User: I have an antibody Fv and want to learn which mutations improve its binding to bacterial S-adenosylmethionine decarboxylase proenzyme. The sequences, numbered sequentially along each chain:

Target: MSHALSKHLLVDLYGCPADLLNDVTGLETVMIEAAQRAGATVINSMFHHFSPFGVSGVVVIQESHLTIHTWPEQGFAAVDLFTCGTQTKPRRALIHLKRALQSTRVEVRQFRRGQGDASPAKTGSSRNFGG

Starting design: VH: EVQLQQSGAELVKPGASVKLSCTASGFSIRKSFMHWVKQRPEQGLEWIGRILAGEGKTKYDPKFQGKATITADTSSNTAYLQLSSLTSEDTAVYYCARMALKNYWGQGTTLTVSS VL: DIVLTQSQKFMSTSVGDRVSVTCKASQNIRIALAWYQQKPGQSPKALIYSADLRFSGVPDRFTGSGSGTDFTLTISNVQSEDLAEYFCQQSYSEVRTFGGGTKLEIK

How does the starting design sit?

Model: Both chains contribute. In the heavy chain (HC), the CDR-H3 loop goes deepest: Leu101 packs against target Leu20, Gly26, Leu27, Val30 and Leu101, while Lys102 hydrogen-bonds to target Thr29 and Arg98 forms a salt bridge with target Asp23. In the light chain (LC), Ile31, Ser50, Asp52 and Leu53 gather around target Arg99, and Arg96 pairs with target Asp19. All of this, structures and binding effects alike, comes from computation; none of it has been measured. The starting design is our first incumbent.

User: Start with LC R30M, in CDR-L1. Could it weaken the interaction with the target?

Model: Yes, the predicted interaction is much weaker, so the incumbent stays. Arg30's side chain hydrogen-bonds to the backbone of target Gln102 and Ser103 and packs on Thr104. Met30 keeps only the Thr104 packing. It also escapes the like charge of target Lys98, but that relief evidently doesn't compensate. The likely reason is that methionine cannot replace the lost hydrogen bonds.

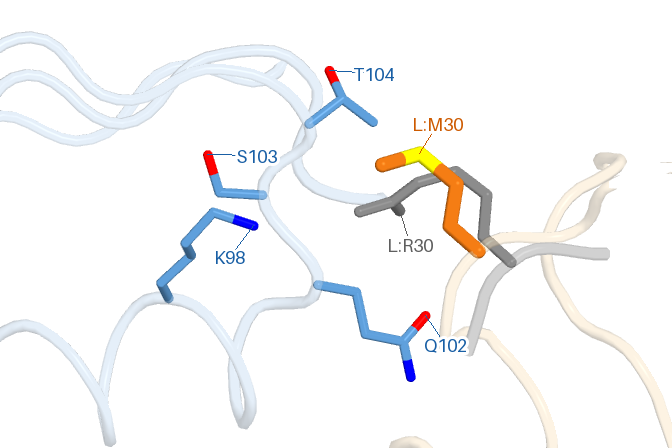
LC R30M, with the old side chain in gray, the new one in orange and target residues Lys98, Gln102, Ser103 and Thr104 in blue. These views use one predicted model apiece and draw its polar contacts as dashes; the text counts only contacts that most of the models share.

User: Next, a paired variant in CDR-H3: HC L101Y with HC K102R. Is complex formation favoured or disfavoured?

Model: Disfavoured, and strongly, according to the predictions; neither mutation is carried forward. Leu101 fills a largely greasy pocket, and Lys102 contacts target Thr25, Gly26 and Thr29. In the variant, neither new residue settles into a reliable position. Tyrosine's larger, more polar side chain may not suit that pocket, but the pair was changed together, so the blame can't be divided.

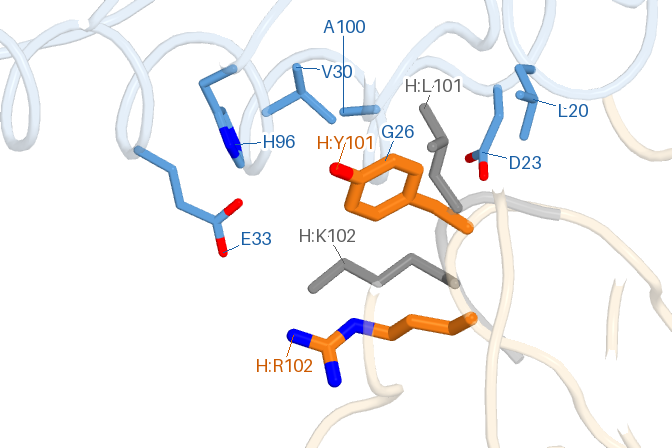
HC L101Y and K102R beside target residues Leu20, Asp23, Gly26, Val30, Glu33, His96 and Ala100.

User: Back to LC position 30. I'm tempted to drop R30I from the panel. Would that mean missing a better binder?

Model: No, drop it; predicted binding declines, though less severely than with R30M. Ile30 only grazes target Thr104, and Arg30's hydrogen bonds to the Gln102 and Ser103 backbone disappear. A new backbone hydrogen bond from HC Lys31 to target Asn22 doesn't rescue it. As with methionine, a nonpolar side chain probably can't supply the missing polar contacts. The incumbent is unchanged.

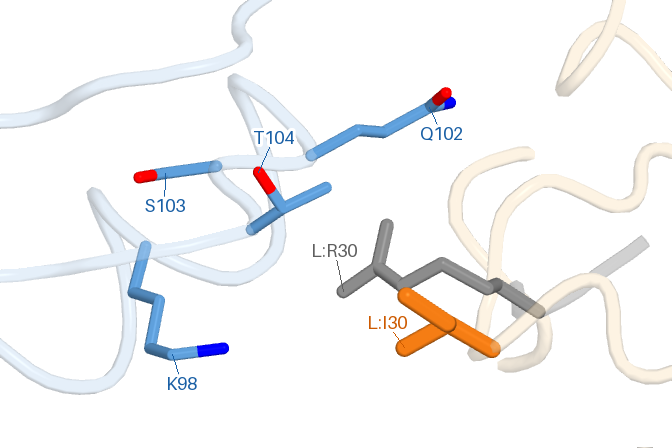
LC R30I near target residues Lys98, Gln102, Ser103 and Thr104.

User: What about LC I31Q together with LC L53D? Could that pair weaken the interaction?

Model: Very likely; the predicted loss is large, and the incumbent holds. Ile31 packs on target Arg99 and Gln102, and Leu53 on His96, Arg99 and Ala100. Neither replacement has a dependable modelled position. Losing two nonpolar side chains at once plausibly costs packing, but this variant can't say which loss matters more.

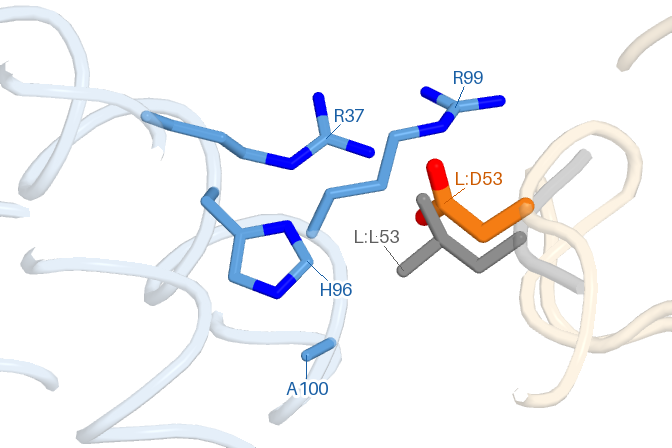
LC L53D, laid onto the earlier design's pose, with target residues Arg37, His96, Arg99 and Ala100.

User: LC S50N looks modest, one small polar residue for a somewhat larger one. Is complex formation favoured or disfavoured by it?

Model: Strongly disfavoured, by prediction, so Ser50 remains in the incumbent. This CDR-L2 serine packs on target Arg99, and its side chain hydrogen-bonds to Arg99's backbone and to Gln102. Asn50 stays polar, yet the model can't place it with confidence. Its extra size is a possible cause.

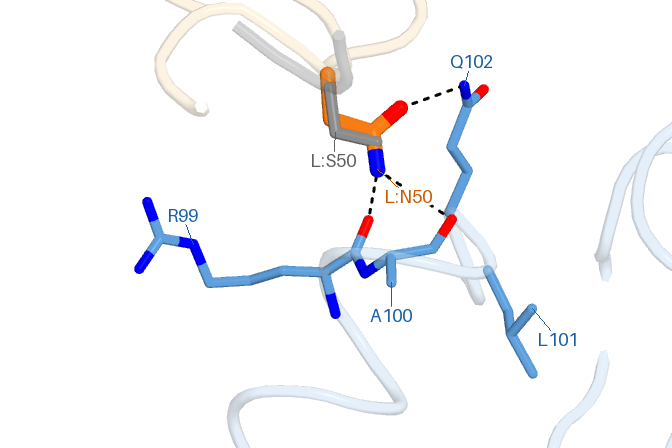
LC S50N among target residues Arg99, Ala100, Leu101 and Gln102.

User: Now LC L53Y on its own. If I drop it from the panel, do I miss a better binder?

Model: No, leave it out; predicted binding falls sharply. Leu53 packs against target His96, Arg99 and Ala100, whereas Tyr53 finds no trustworthy position. Tyrosine is bulkier and carries a polar hydroxyl, either of which may fit poorly where leucine nestles. The incumbent keeps Leu53.

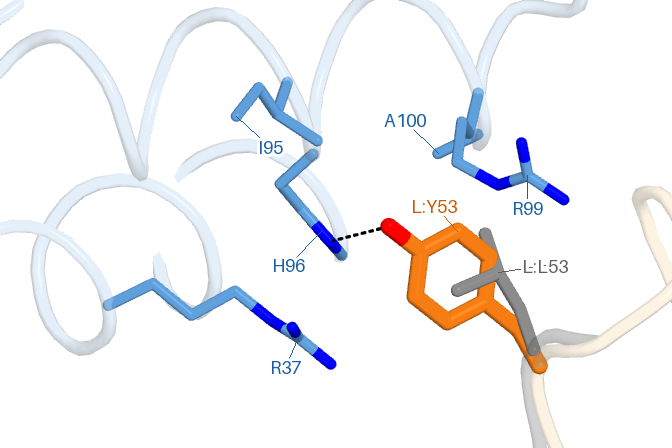
LC L53Y with target residues Arg37, Ile95, His96, Arg99 and Ala100.

User: LC I31D puts a negative charge near target Arg99. Could it weaken the interaction?

Model: Yes, and by a large margin in the predictions, so it isn't adopted. Asp31 does form a salt bridge with Arg99, but Ile31's packing on Arg99 and Gln102 goes. Elsewhere, LC Arg30 loses its hydrogen bond to the Ser103 backbone and HC Glu55 its packing on target Pro52. The new charge pair seemingly doesn't repay the lost nonpolar contact, perhaps because LC Asp52 already pairs with Arg99.

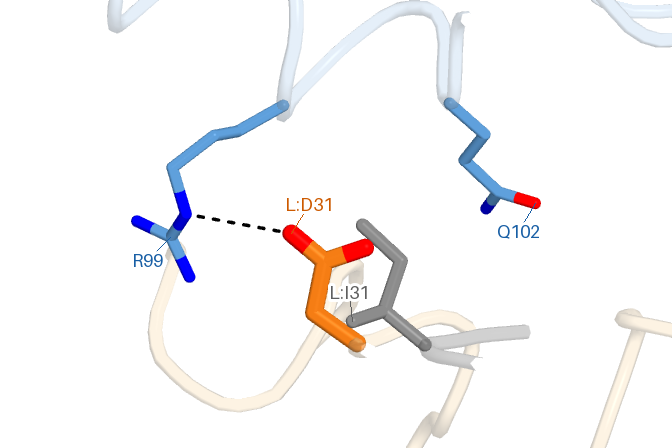
LC I31D with target residues Arg99 and Gln102.

User: And LC S50I, swapping that serine for a greasy side chain? Favoured or disfavoured?

Model: Disfavoured again, with a large predicted drop; the incumbent stands. Isoleucine can't make Ser50's side-chain hydrogen bonds to the Arg99 backbone and Gln102, and the model gives it no secure position. Together with S50N, this suggests that the site wants a residue both small and polar.

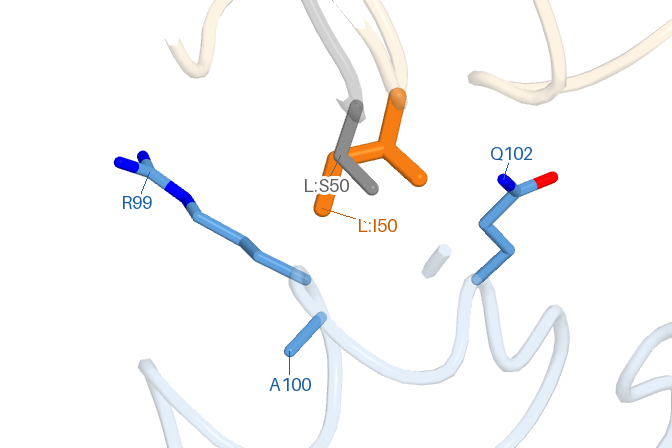
LC S50I with target residues Arg99, Ala100 and Gln102.

User: LC R96K, in CDR-L3, keeps the positive charge. Would dropping it mean missing a better binder?

Model: No, it is predicted to bind about the same, so the incumbent is retained. Arg96 forms a salt bridge with target Asp19, while Lys96 makes no lasting contact. That particular bridge therefore seems to add little, although lysine's positive charge may still be compatible with nearby Asp19.

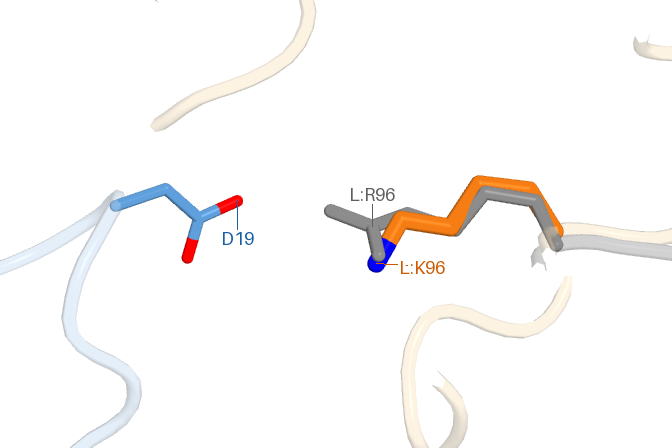
LC R96K beside target residue Asp19.

User: Could LC I31W weaken the interaction, or does a big aromatic help there?

Model: It likely weakens it; the predicted decline is clear, if smaller than for I31D. Trp31 packs on target Lys98 and Arg99 but gives up Gln102. HC Lys31 gains a backbone hydrogen bond to Asn22, without rescuing the variant. Tryptophan's bulk may simply suit this spot less than isoleucine does. Ile31 stays in the incumbent.

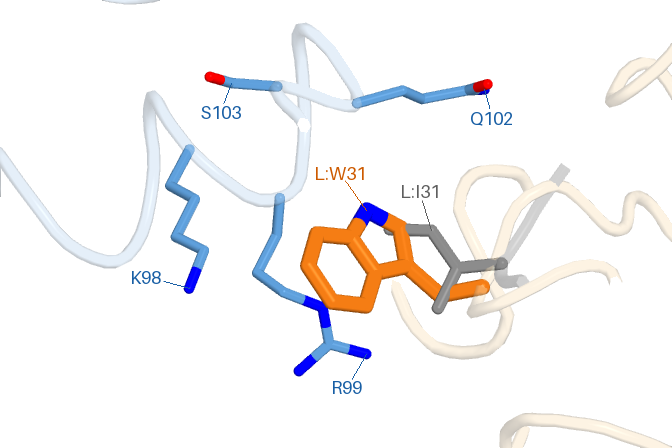
LC I31W with target residues Lys98, Arg99, Gln102 and Ser103.

User: LC A51L enlarges a residue at the edge of CDR-L2. Is complex formation favoured or disfavoured?

Model: Disfavoured, by a plain predicted margin, and the incumbent is unchanged. Ala51 only brushes target Arg99, and Leu51 makes no stable contact at all. Neighbouring Ser50 gains a side-chain hydrogen bond to the Ala100 backbone, so the contacts don't fully explain the loss; the added bulk may be awkward.

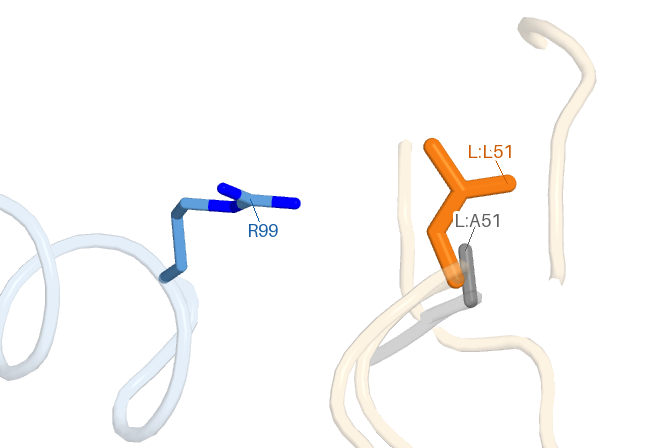
LC A51L near target residue Arg99.

User: LC R96E reverses the charge facing target Asp19. Should I keep it in the panel?

Model: No, drop it; predicted binding is much worse. Arg96's salt bridge gives way to two negative charges close together, Glu96 and target Asp19, and their repulsion is the likely cause. HC Leu101 also loses its contact with target Leu101. Beside the near-neutral R96K, this suggests that avoiding a negative charge matters more than making the bridge. Arg96 remains.

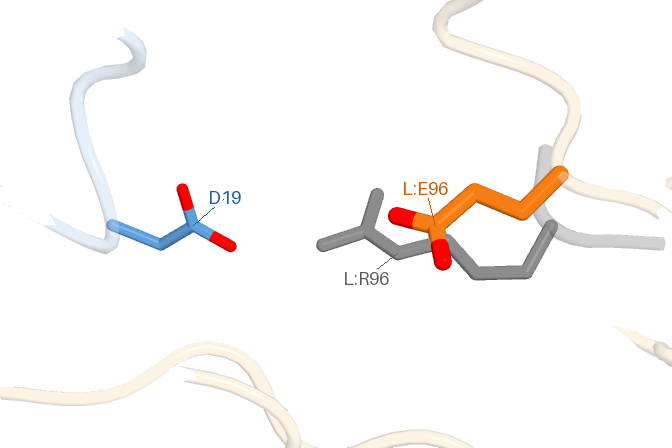
LC R96E facing target residue Asp19.

User: In CDR-H2, could HC L52Q weaken the interaction?

Model: Unlikely; it is predicted to strengthen it, and L52Q joins the incumbent. Oddly, the contact itself shrinks: Leu52 packs on target Phe53, while Gln52 scarcely meets it. The listed contacts don't explain the gain, but they do suggest that leucine's packing there isn't essential.

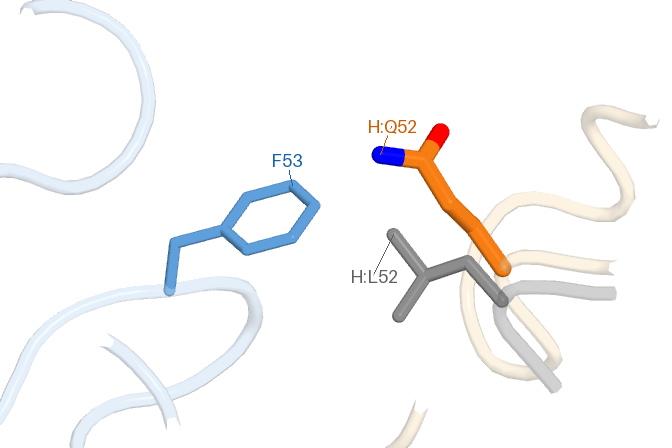
HC L52Q beside target residue Phe53.

User: On top of L52Q, consider HC K31D with HC M99L. Does the pair favour complex formation?

Model: Yes, it is predicted to be favoured, and both mutations are carried forward. Lys31 packs on target His49 and has a backbone hydrogen bond to Asn22. Asp31 keeps both and adds hydrogen bonds to His49 and Ser51. Residue 99 in CDR-H3 just skims target Asp19 before and after. The new polar contacts at 31 are a plausible source of the gain, but M99L's share is untested.

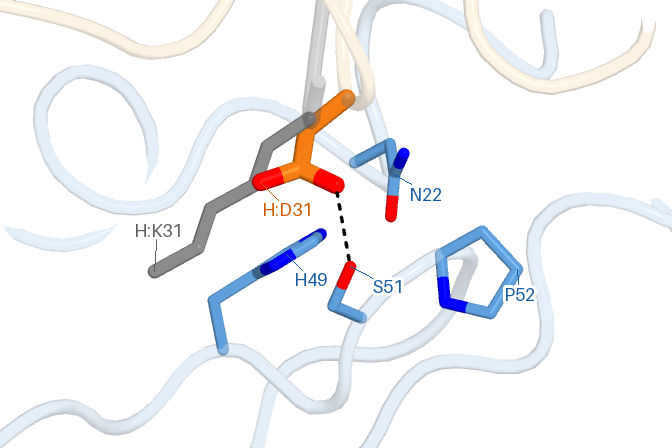
HC K31D with target residues Asn22, His49, Ser51 and Pro52.

User: With those in place, I'm tempted to drop LC A32R, in CDR-L1. Would I miss a better binder?

Model: Yes, keep it; it is predicted to bind better and becomes the incumbent. Ala32 has only a marginal contact with target Gln102. Arg32's side chain hydrogen-bonds to the backbone of Gly15 and Gln102 and packs on Pro17 and Gln102. That extra reach probably outweighs the hydrogen bond LC Arg30 loses to the Ser103 backbone.

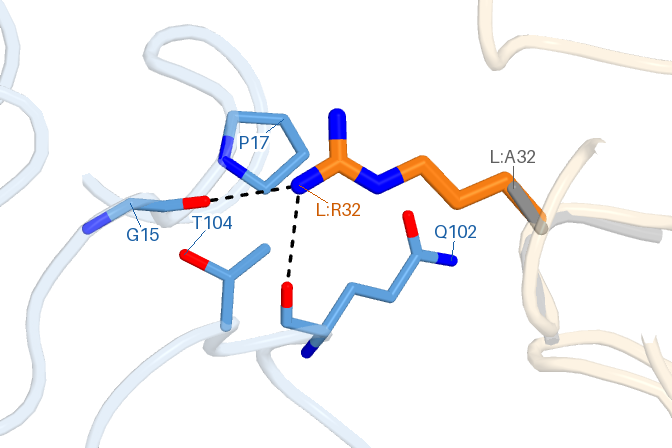
LC A32R with target residues Gly15, Pro17, Gln102 and Thr104.

User: So where does that leave us?

Model: The A32R variant is the overall best, carrying HC L52Q, K31D and M99L plus LC A32R. Its predicted binding is far better than the starting design's.

Final design: VH: EVQLQQSGAELVKPGASVKLSCTASGFSIRDSFMHWVKQRPEQGLEWIGRIQAGEGKTKYDPKFQGKATITADTSSNTAYLQLSSLTSEDTAVYYCARLALKNYWGQGTTLTVSS VL: DIVLTQSQKFMSTSVGDRVSVTCKASQNIRIRLAWYQQKPGQSPKALIYSADLRFSGVPDRFTGSGSGTDFTLTISNVQSEDLAEYFCQQSYSEVRTFGGGTKLEIK

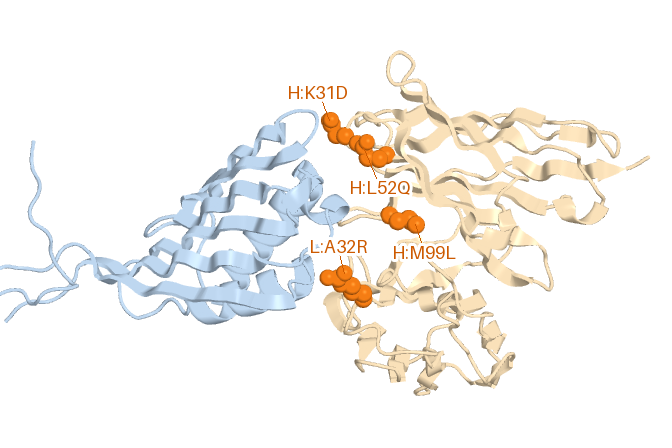
The whole final complex, with the target in pale blue, the binder in pale orange and the side chains that differ from the start as orange spheres.

User: What does this target want from a binder?

Model: The predictions favour a small polar serine at LC 50, against Arg99 and Gln102; asparagine and isoleucine both fail there. Around it, keep medium-sized nonpolar side chains: isoleucine at LC 31, rather than aspartate or tryptophan, and leucine at LC 53, rather than tyrosine. The paired I31Q and L53D variant agrees, without separating the two. Leave LC 51 as alanine rather than leucine.

At LC 30, arginine is favoured over methionine and isoleucine, even though in the final design it retains only its packing on Thr104. At LC 32, arginine's length and hydrogen bonding look useful. Facing Asp19, LC 96 tolerates arginine or lysine, but glutamate should be avoided.

On the heavy chain, Leu101 and Lys102 anchor the modelled interface, and changing them together is costly, though their separate roles are unresolved. Aspartate at HC 31 suits the His49 region, with the caveat that M99L came with it. Glutamine at HC 52 is favoured for reasons the contacts don't reveal. One untested concern is HC Glu55, which sits near target Glu73, a like charge, in the final model.